Nanobody substitutions against Helicobacter pylori M protein

A lysine on a short strand stands out at this site on the Helicobacter pylori M protein, offering a binder both a positive charge and backbone to pair with. Nearby helices and loops complete the surface. All structures and binding outcomes here come from computation, and none has been measured.

Target (possibly one domain of the protein): MLENDKQVLNNEKIELSNDITKLTAEKDDLLKTKENLTKEKENLNTDLSNAKNEASQTSQKLKDLQQKHAPYDKLEKLYAVFLEVKECLIFGFVKDTHNAMDLIGYVLSDSKYYVEEFYRKTQQELMNKNSDKGEKLVALFDLLFECIKDKKFKRLETLSSYNSACITLYPEQSSTGNIQRVVLRGYSYNDKIMPSIVDMGG

Starting nanobody: QVQLQESGGGLVQAGGSLRLSCAASGSIDDDSLMGWYRQAPGKQRELVAVIWEGMTNYADSVKGRFTISRDNAKNTVYLQMDSLRPEDTAVYYCNANPLTTKGEEYWGQGTQVTVSS

Modelled complex:
Amino acid sequence: MLENDKQVLNNEKIELSNDITKLTAEKDDLLKTKENLTKEKENLNTDLSNAKNEASQTSQKLKDLQQKHAPYDKLEKLYAVFLEVKECLIFGFVKDTHNAMDLIGYVLSDSKYYVEEFYRKTQQELMNKNSDKGEKLVALFDLLFECIKDKKFKRLETLSSYNSACITLYPEQSSTGNIQRVVLRGYSYNDKIMPSIVDMGG
Amino acid sequence: QVQLQESGGGLVQAGGSLRLSCAASGSIDDDSLMGWYRQAPGKQRELVAVIWEGMTNYADSVKGRFTISRDNAKNTVYLQMDSLRPEDTAVYYCNANPLTTKGEEYWGQGTQVTVSS
């Protein structure tokens, strides 16, 4: 009886010893796998951080280039709009204008005179109900005005109600009440204004 | 200071004519916006005509019948009213706007125009 009990206990001890050896080998394999995955995670985190920094630097360079290029974008748009409406313009310099800088140069040669003349041509063409050239001349005027650095020029504020600094888009429109749309923002030169042209509706 | 004095109003038969004058006292530039407004009893003041640097603007109700003009030497603006209708009965006001950043605008005291049928 005691000899059989020792033999069963010895067999159980051997089996448990084998199980411990197997589980130890499995533990060591899992620790090695964990270590490898930890290193791979650290490498991927480093790669991600580097990629994020490169993306951030590229985004900042793009913003810096966009700011540096913004004046040229305006010049290209200015000249493109000019080409669409140049047949409406009867200035002597139109035939000698081959780029935006030519146009700006002529306007700046006598900015008080030419800004007024552009305003008048725009107003005149806006009254032409059979043409969209007036609206394009507004776009040209707005772009040209942004190029003028003479602080004597100031743009009028946008208004919601008709007042003494406005004229109507069409002669038949009411000069009282709410403005439906400001068609051309007016400006001042020193203390003198060129009024805003407004659409009163109806 | 600019003061505006209207004259030439009165009673007229339908189909008749009147000429309103607005004399400006004081300094007012040739490039000022000047015009005529009218107010009938119980109605809001409405644009009749304006003149600015050779450009004129007329209310639809008066277009073809009324003519605004300006004599810069006399500092005077006129409204020639032809083919008058009873609907033209109103007080007519002269207006001057120097077009300055101060936002100054001047009004006359008004002149009565009455068109009888």

Numbering is sequential along each chain, not by an antibody scheme. Initially, the binder's CDR3 runs along target Asp191, Lys192 and Ile193, its CDR1 Asp31 pairs with that lysine, and its CDR2 Trp52 rests on target Tyr119, Met194 and Pro195. Every substitution is in the binder, and each variant is compared with the parent sequence, meaning the best design so far.

1. Aspartate 31 to alanine with tyrosine 58 to lysine is predicted to leave binding about as it is. Ala31 gives up the salt bridge to target Lys192, while CDR2 position 58 only grazes target Pro171 and Glu172 either way. Binder Asn57 gains a hydrogen bond to the backbone of target Thr168. The salt bridge seems dispensable, or its loss is offset. The parent sequence stays.

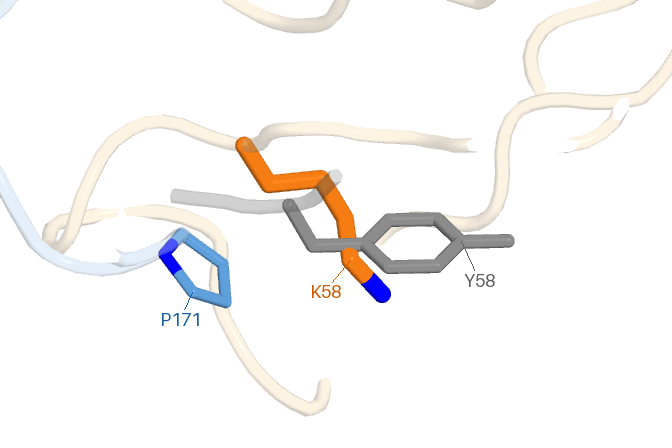
Tyrosine 58 to lysine near target Pro171, with the old side chain gray, the new one orange and target residues blue. Here and below, any dashes link polar atoms that lie close in one sampled model; a bond that most other predictions lack is treated as absent in the text.

2. Note on leucine 99 to tyrosine with threonine 100 to arginine, both in CDR3: predicted affinity falls sharply. Leu99 pairs its backbone with target Ile193 and packs against Ile193 and Pro195, whereas Thr100 only skims the strand. The variant has no reliable modelled placement. A hydroxyl in a greasy spot or a positive charge near target Lys192 could be responsible, and both are dropped.

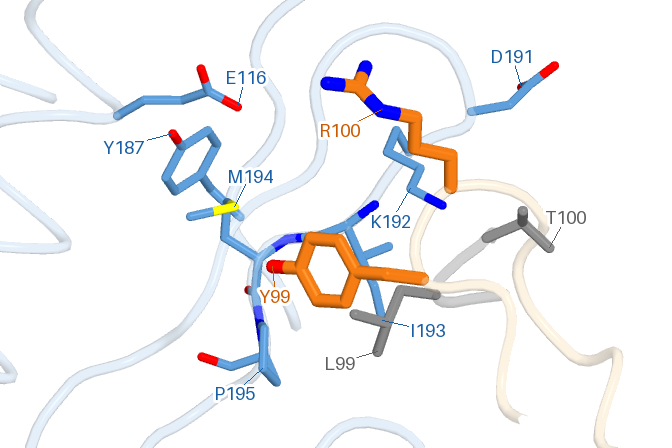
Leucine 99 to tyrosine and threonine 100 to arginine, overlaid on the parent's pose beside target Lys192, Ile193 and Pro195.

3. The variant with glutamate 53 to aspartate and threonine 100 to isoleucine is a weaker predicted binder than the parent sequence. Glu53 in CDR2 forms a salt bridge with target Arg120, and aspartate keeps that charge with less reach. However, the variant docks too uncertainly to show what becomes of the bridge, and Ile100 may contribute. Neither is kept.

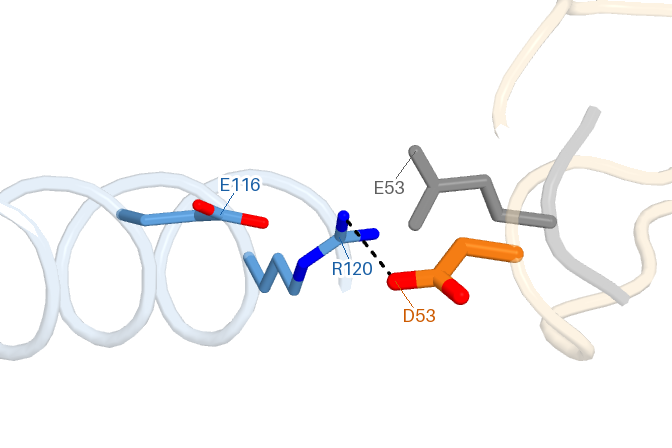
Glutamate 53 to aspartate, with target Glu116 and Arg120.

4. Aspartate 29 to glycine with leucine 99 to isoleucine weakens predicted binding greatly. Asp29 in CDR1 hardly meets target Lys192, while Leu99 sits against target Ile193 and Pro195. No dependable complex emerges. Isoleucine branches closer to the backbone and may fit poorly, or glycine may loosen CDR1. The pair is discarded.

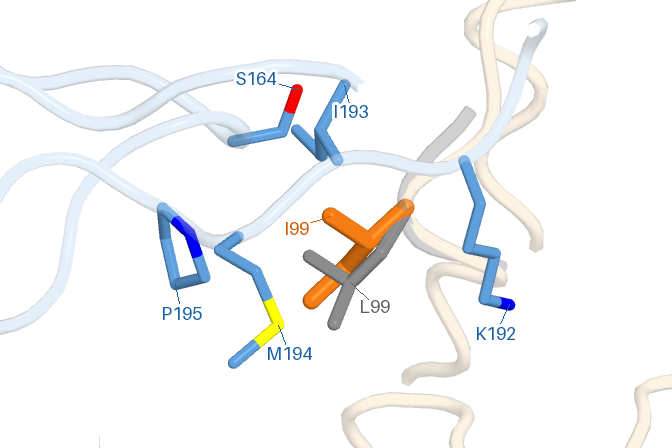
Leucine 99 to isoleucine, overlaid on the parent's pose near target Ile193, Met194 and Pro195.

5. Note on methionine 55 to leucine with threonine 101 to arginine: expected affinity is much lower. In the parent sequence, CDR2 Met55 leans on target Gln123, and CDR3 Thr101 packs and pairs backbones with target Asp191. Arginine might seem a natural partner for that aspartate, but the variant finds no convincing position. Its bulk may disturb the pairing, though Leu55 cannot be cleared. Both go.

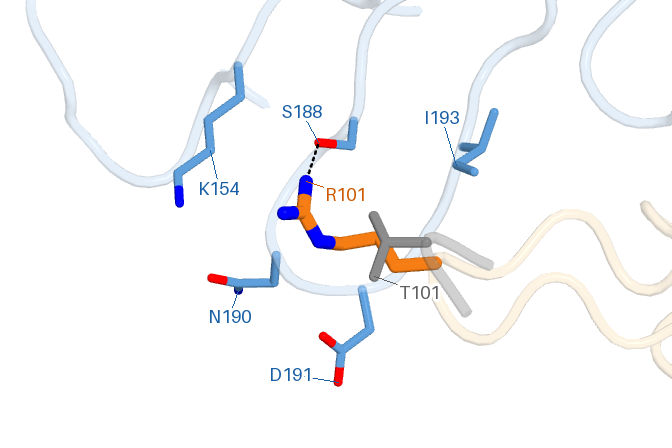
Threonine 101 to arginine near target Ser188, Asn190, Asp191 and Ile193.

6. The variant with serine 32 to tyrosine and leucine 33 to tyrosine is much like the parent sequence in predicted binding. CDR1 position 32 has no lasting target contact either way, but Tyr33 packs on target Ile167, which leucine only brushes. Binder Asp31 gains packing on target Lys192 as binder Trp52 loses it on target Pro195. This looks like an even trade, and is not adopted.

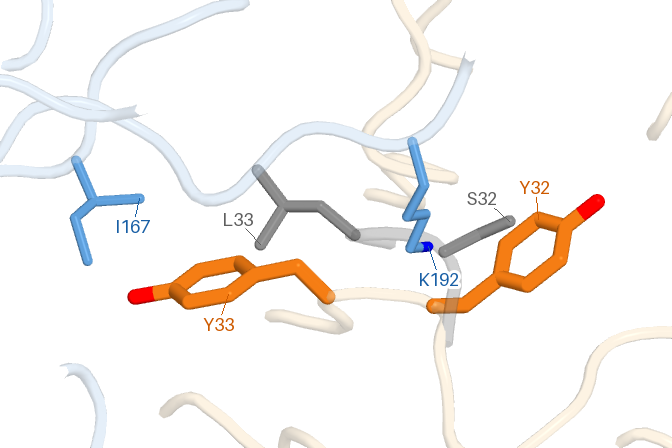
Serine 32 and leucine 33, each changed to tyrosine, with target Ile167 and Lys192.

7. Tyrosine 58 to histidine alone leaves predicted binding essentially unchanged. Tyrosine lightly touches target Pro171 and Glu172, and histidine just Pro171. With so little contact, the choice of ring seems unimportant, so Tyr58 stays.

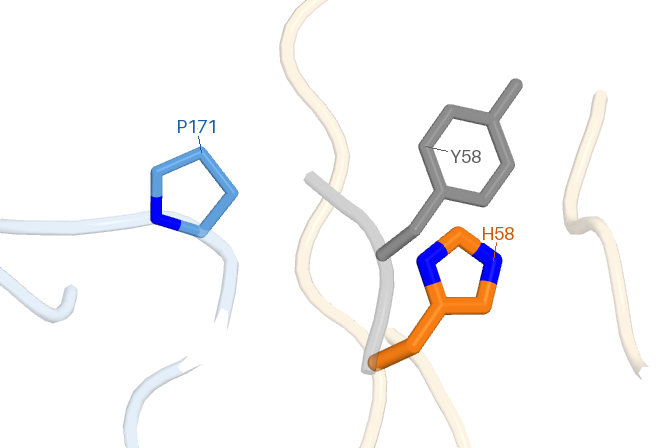
Tyrosine 58 to histidine beside target Pro171.

8. Note on leucine 99 to phenylalanine with threonine 101 to isoleucine: predicted affinity holds level. Both backbone pairings survive. Phe99 adds target Ile167 to leucine's contacts, Ile101 adds target Ile193, and binder Asp29 gains a salt bridge with target Lys192. Position 99 can evidently accommodate a nonpolar ring, but the extra contacts bring no clear gain and the parent sequence remains.

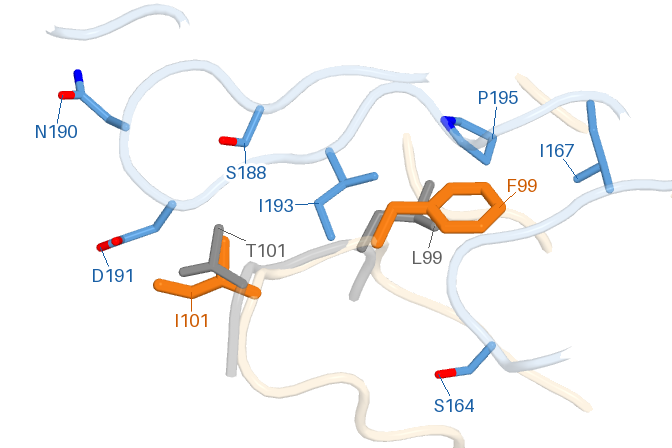
Leucine 99 to phenylalanine and threonine 101 to isoleucine, with target Ile167, Asp191, Ile193 and Pro195.

9. The variant with asparagine 97 to phenylalanine and glycine 103 to serine, both in CDR3, is a far weaker predicted binder. Asn97 hydrogen-bonds to the backbone of target Ser164, a residue Gly103 only skirts. Phenylalanine's side chain cannot make that bond, which may be why no credible complex forms, although Ser103 is not tested separately. Neither carries forward.

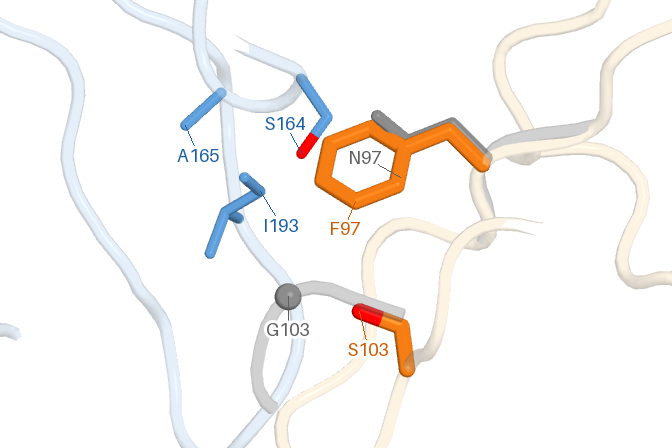
Asparagine 97 to phenylalanine and glycine 103 to serine, overlaid on the parent's pose near target Ser164 and Ala165.

10. Threonine 101 to isoleucine alone leaves modelled binding about the same. Both residues pack on target Asp191 and make the same backbone hydrogen bond with it. They share a branched shape, so threonine's hydroxyl appears unnecessary. The parent sequence is unchanged.

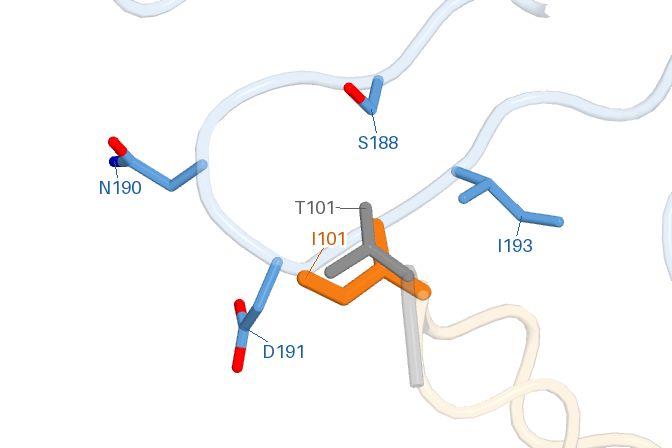
Threonine 101 to isoleucine beside target Asn190, Asp191 and Ile193.

11. Note on asparagine 57 to isoleucine with leucine 99 to glutamine: predicted affinity drops steeply. Asn57 hydrogen-bonds to target Thr168 and packs on target Pro171, while Leu99 covers nonpolar target Ile193 and Pro195. Each substitution reverses the polarity at its position, so either could explain why the binder cannot be placed reliably. Both are rejected.

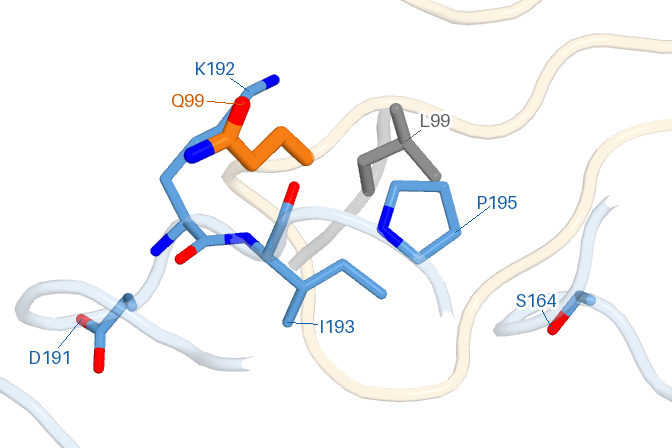
Leucine 99 to glutamine, overlaid on the parent's pose near target Ile193 and Pro195.

12. The variant with leucine 33 to valine and tyrosine 58 to methionine is predicted to bind more weakly than the parent sequence. Position 33 loses its faint contact with target Ile167, and position 58 its own with target Pro171 and Glu172. Such marginal losses do not explain the result well, and the pair is set aside.

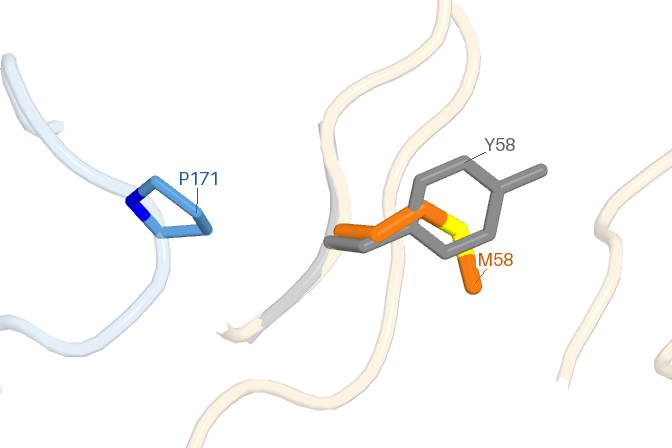
Tyrosine 58 to methionine near target Pro171, with the parent overlaid on the variant's pose.

13. Glycine 103 to leucine strengthens predicted binding. Where glycine scarcely reaches target Ser164, leucine packs on Ser164 and Ala165 and makes a hydrogen bond to Ser164 through its own backbone. It probably fills unused space against this target loop and may also steady CDR3. This single substitution gives the new parent sequence.

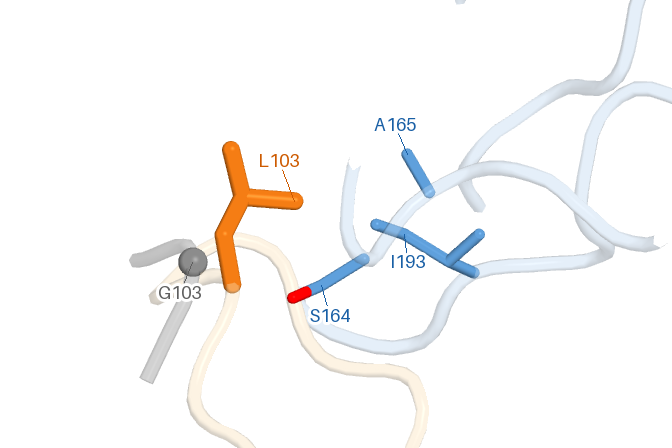
Glycine 103 to leucine, with target Ser164, Ala165 and Ile193.

14. Note on asparagine 57 to phenylalanine with leucine 103 to isoleucine: expected affinity falls a long way. In the current parent sequence, Asn57 lies against target Met127 and Pro171, and Leu103 against target Ser164 and Ala165. The variant's placement is unresolved. A ring may crowd position 57, or the shifted branch may spoil the fit at 103. Neither is retained.

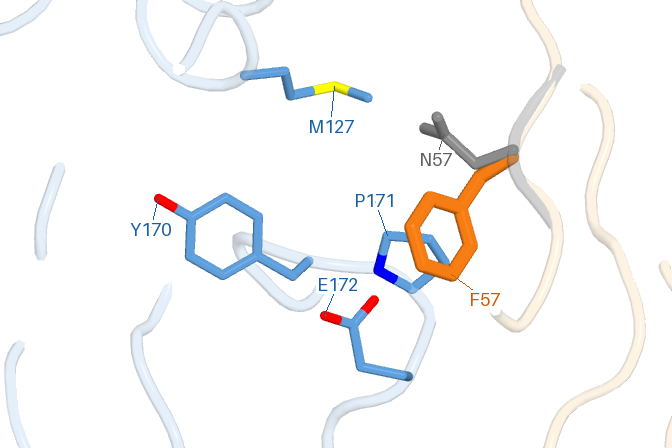
Asparagine 57 to phenylalanine, overlaid on the parent's pose near target Met127, Tyr170 and Pro171.

15. The variant with glutamate 53 to serine and alanine 59 to histidine is a stronger predicted binder than the parent sequence. Glu53 bridges to target Arg120 but also sits near negatively charged target Glu116. Serine hydrogen-bonds to Arg120 without that repulsion, which the earlier aspartate would presumably have retained. Meanwhile, CDR2 His59 packs on target Glu172, where alanine only grazed Pro171. Either could drive the gain, and both join the parent sequence.

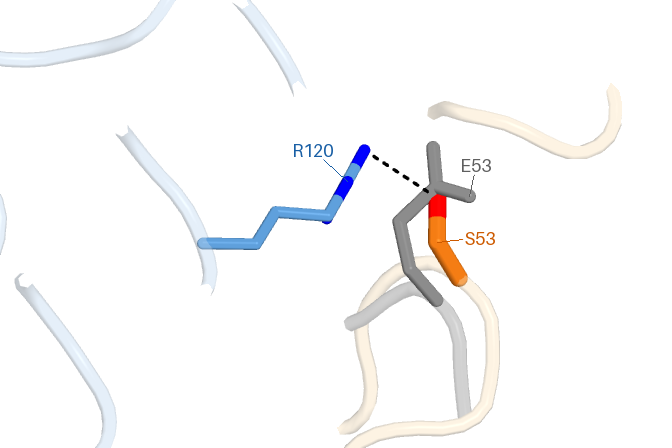
Glutamate 53 to serine beside target Arg120.

16. Threonine 101 to aspartate with leucine 103 to glutamate severely weakens predicted binding, and no trustworthy complex is obtained. Asp101 would put a negative charge beside target Asp191, where threonine packs. Glu103 would replace nonpolar contact on target Ala165 with a charge that prefers water. Both are plausible causes, and both are dropped.

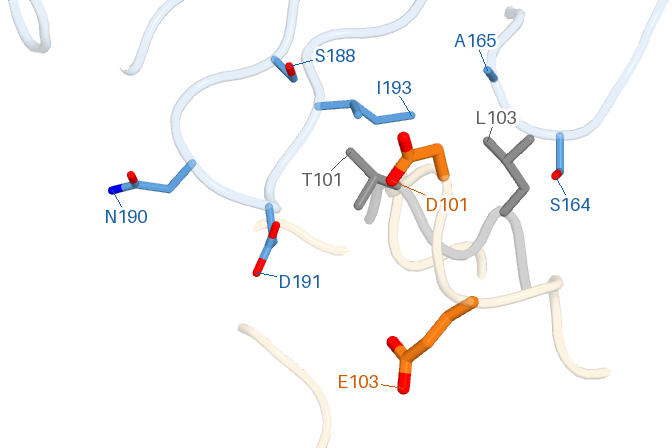
Threonine 101 to aspartate and leucine 103 to glutamate, overlaid on the parent's pose near target Ser164, Ala165 and Asp191.

17. Note on proline 98 to leucine with threonine 101 to isoleucine: predicted affinity improves. These CDR3 positions keep their backbone hydrogen bonds to target Lys192 and Asp191, respectively. Elsewhere, framework Asp60 gains packing and a backbone hydrogen bond with target Glu172, binder Leu103 loses its bond to target Ser164, and binder Asp31 comes near like-charged target Glu116. The contacts offer no simple explanation. Ile101 was neutral in an earlier parent, hinting that removing proline lets the loop settle better, but Leu98 is never tested alone. Both are kept.

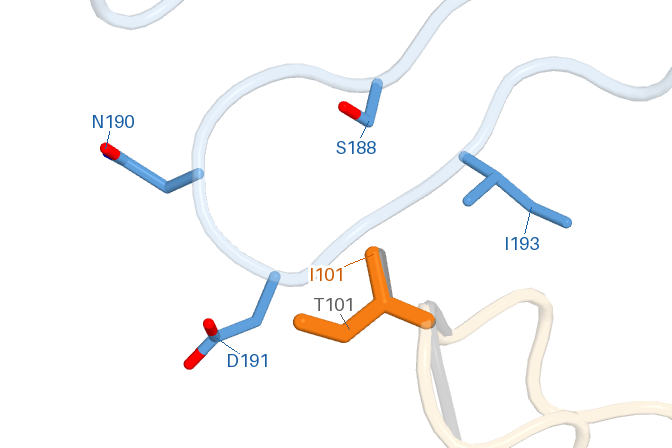
Threonine 101 to isoleucine, with target Ser188, Asn190, Asp191 and Ile193.

That last variant is the best overall, with Ser53, His59, Leu98, Ile101 and Leu103. It has a confidently modelled interface and is predicted to bind far better than the starting nanobody.

Final sequence: QVQLQESGGGLVQAGGSLRLSCAASGSIDDDSLMGWYRQAPGKQRELVAVIWSGMTNYHDSVKGRFTISRDNAKNTVYLQMDSLRPEDTAVYYCNANLLTIKLEEYWGQGTQVTVSS

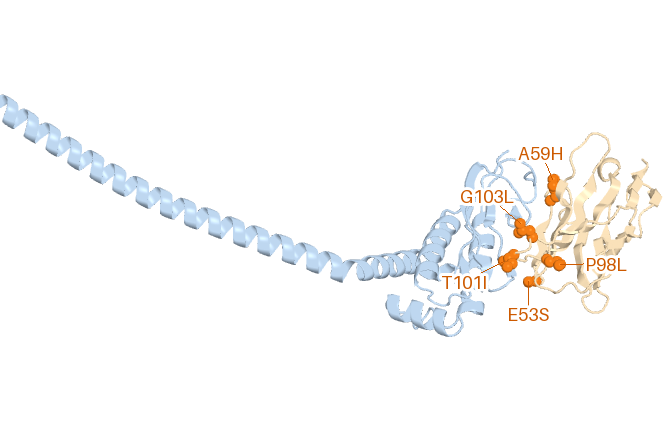
The final complex, with the target pale blue, the binder pale orange and side chains that differ from the start as orange spheres.

The predictions favor a CDR3 whose backbone at 98, 99 and 101 hydrogen-bonds along target Lys192, Ile193 and Asp191. Position 99 suits leucine or phenylalanine over target Ile193 and Pro195, and 101 suits threonine or isoleucine, with Leu98 accompanying Ile101 in the best design. At the target's Ser164 and Ala165 loop, leucine at 103 is the one individually demonstrated predicted gain, with binder Asn97 and Glu105 supplying hydrogen bonds.

In CDR2, the predictions favor keeping Trp52 on target Tyr119, Met194 and Pro195, and compact Asn57 on target Met127 and Pro171. They also favor pairing neutral Ser53, facing target Arg120, with His59, facing target Glu172. A CDR1 salt bridge to target Lys192, finally made by Asp29, seems less decisive.

Treat with caution charges at 100, 101 or 103, large hydrophobic residues at 57 or 97, aspartate at 53, and tyrosine, glutamine or isoleucine at 99. Each appears only in double substitutions with weaker predicted binding, so its individual blame remains uncertain.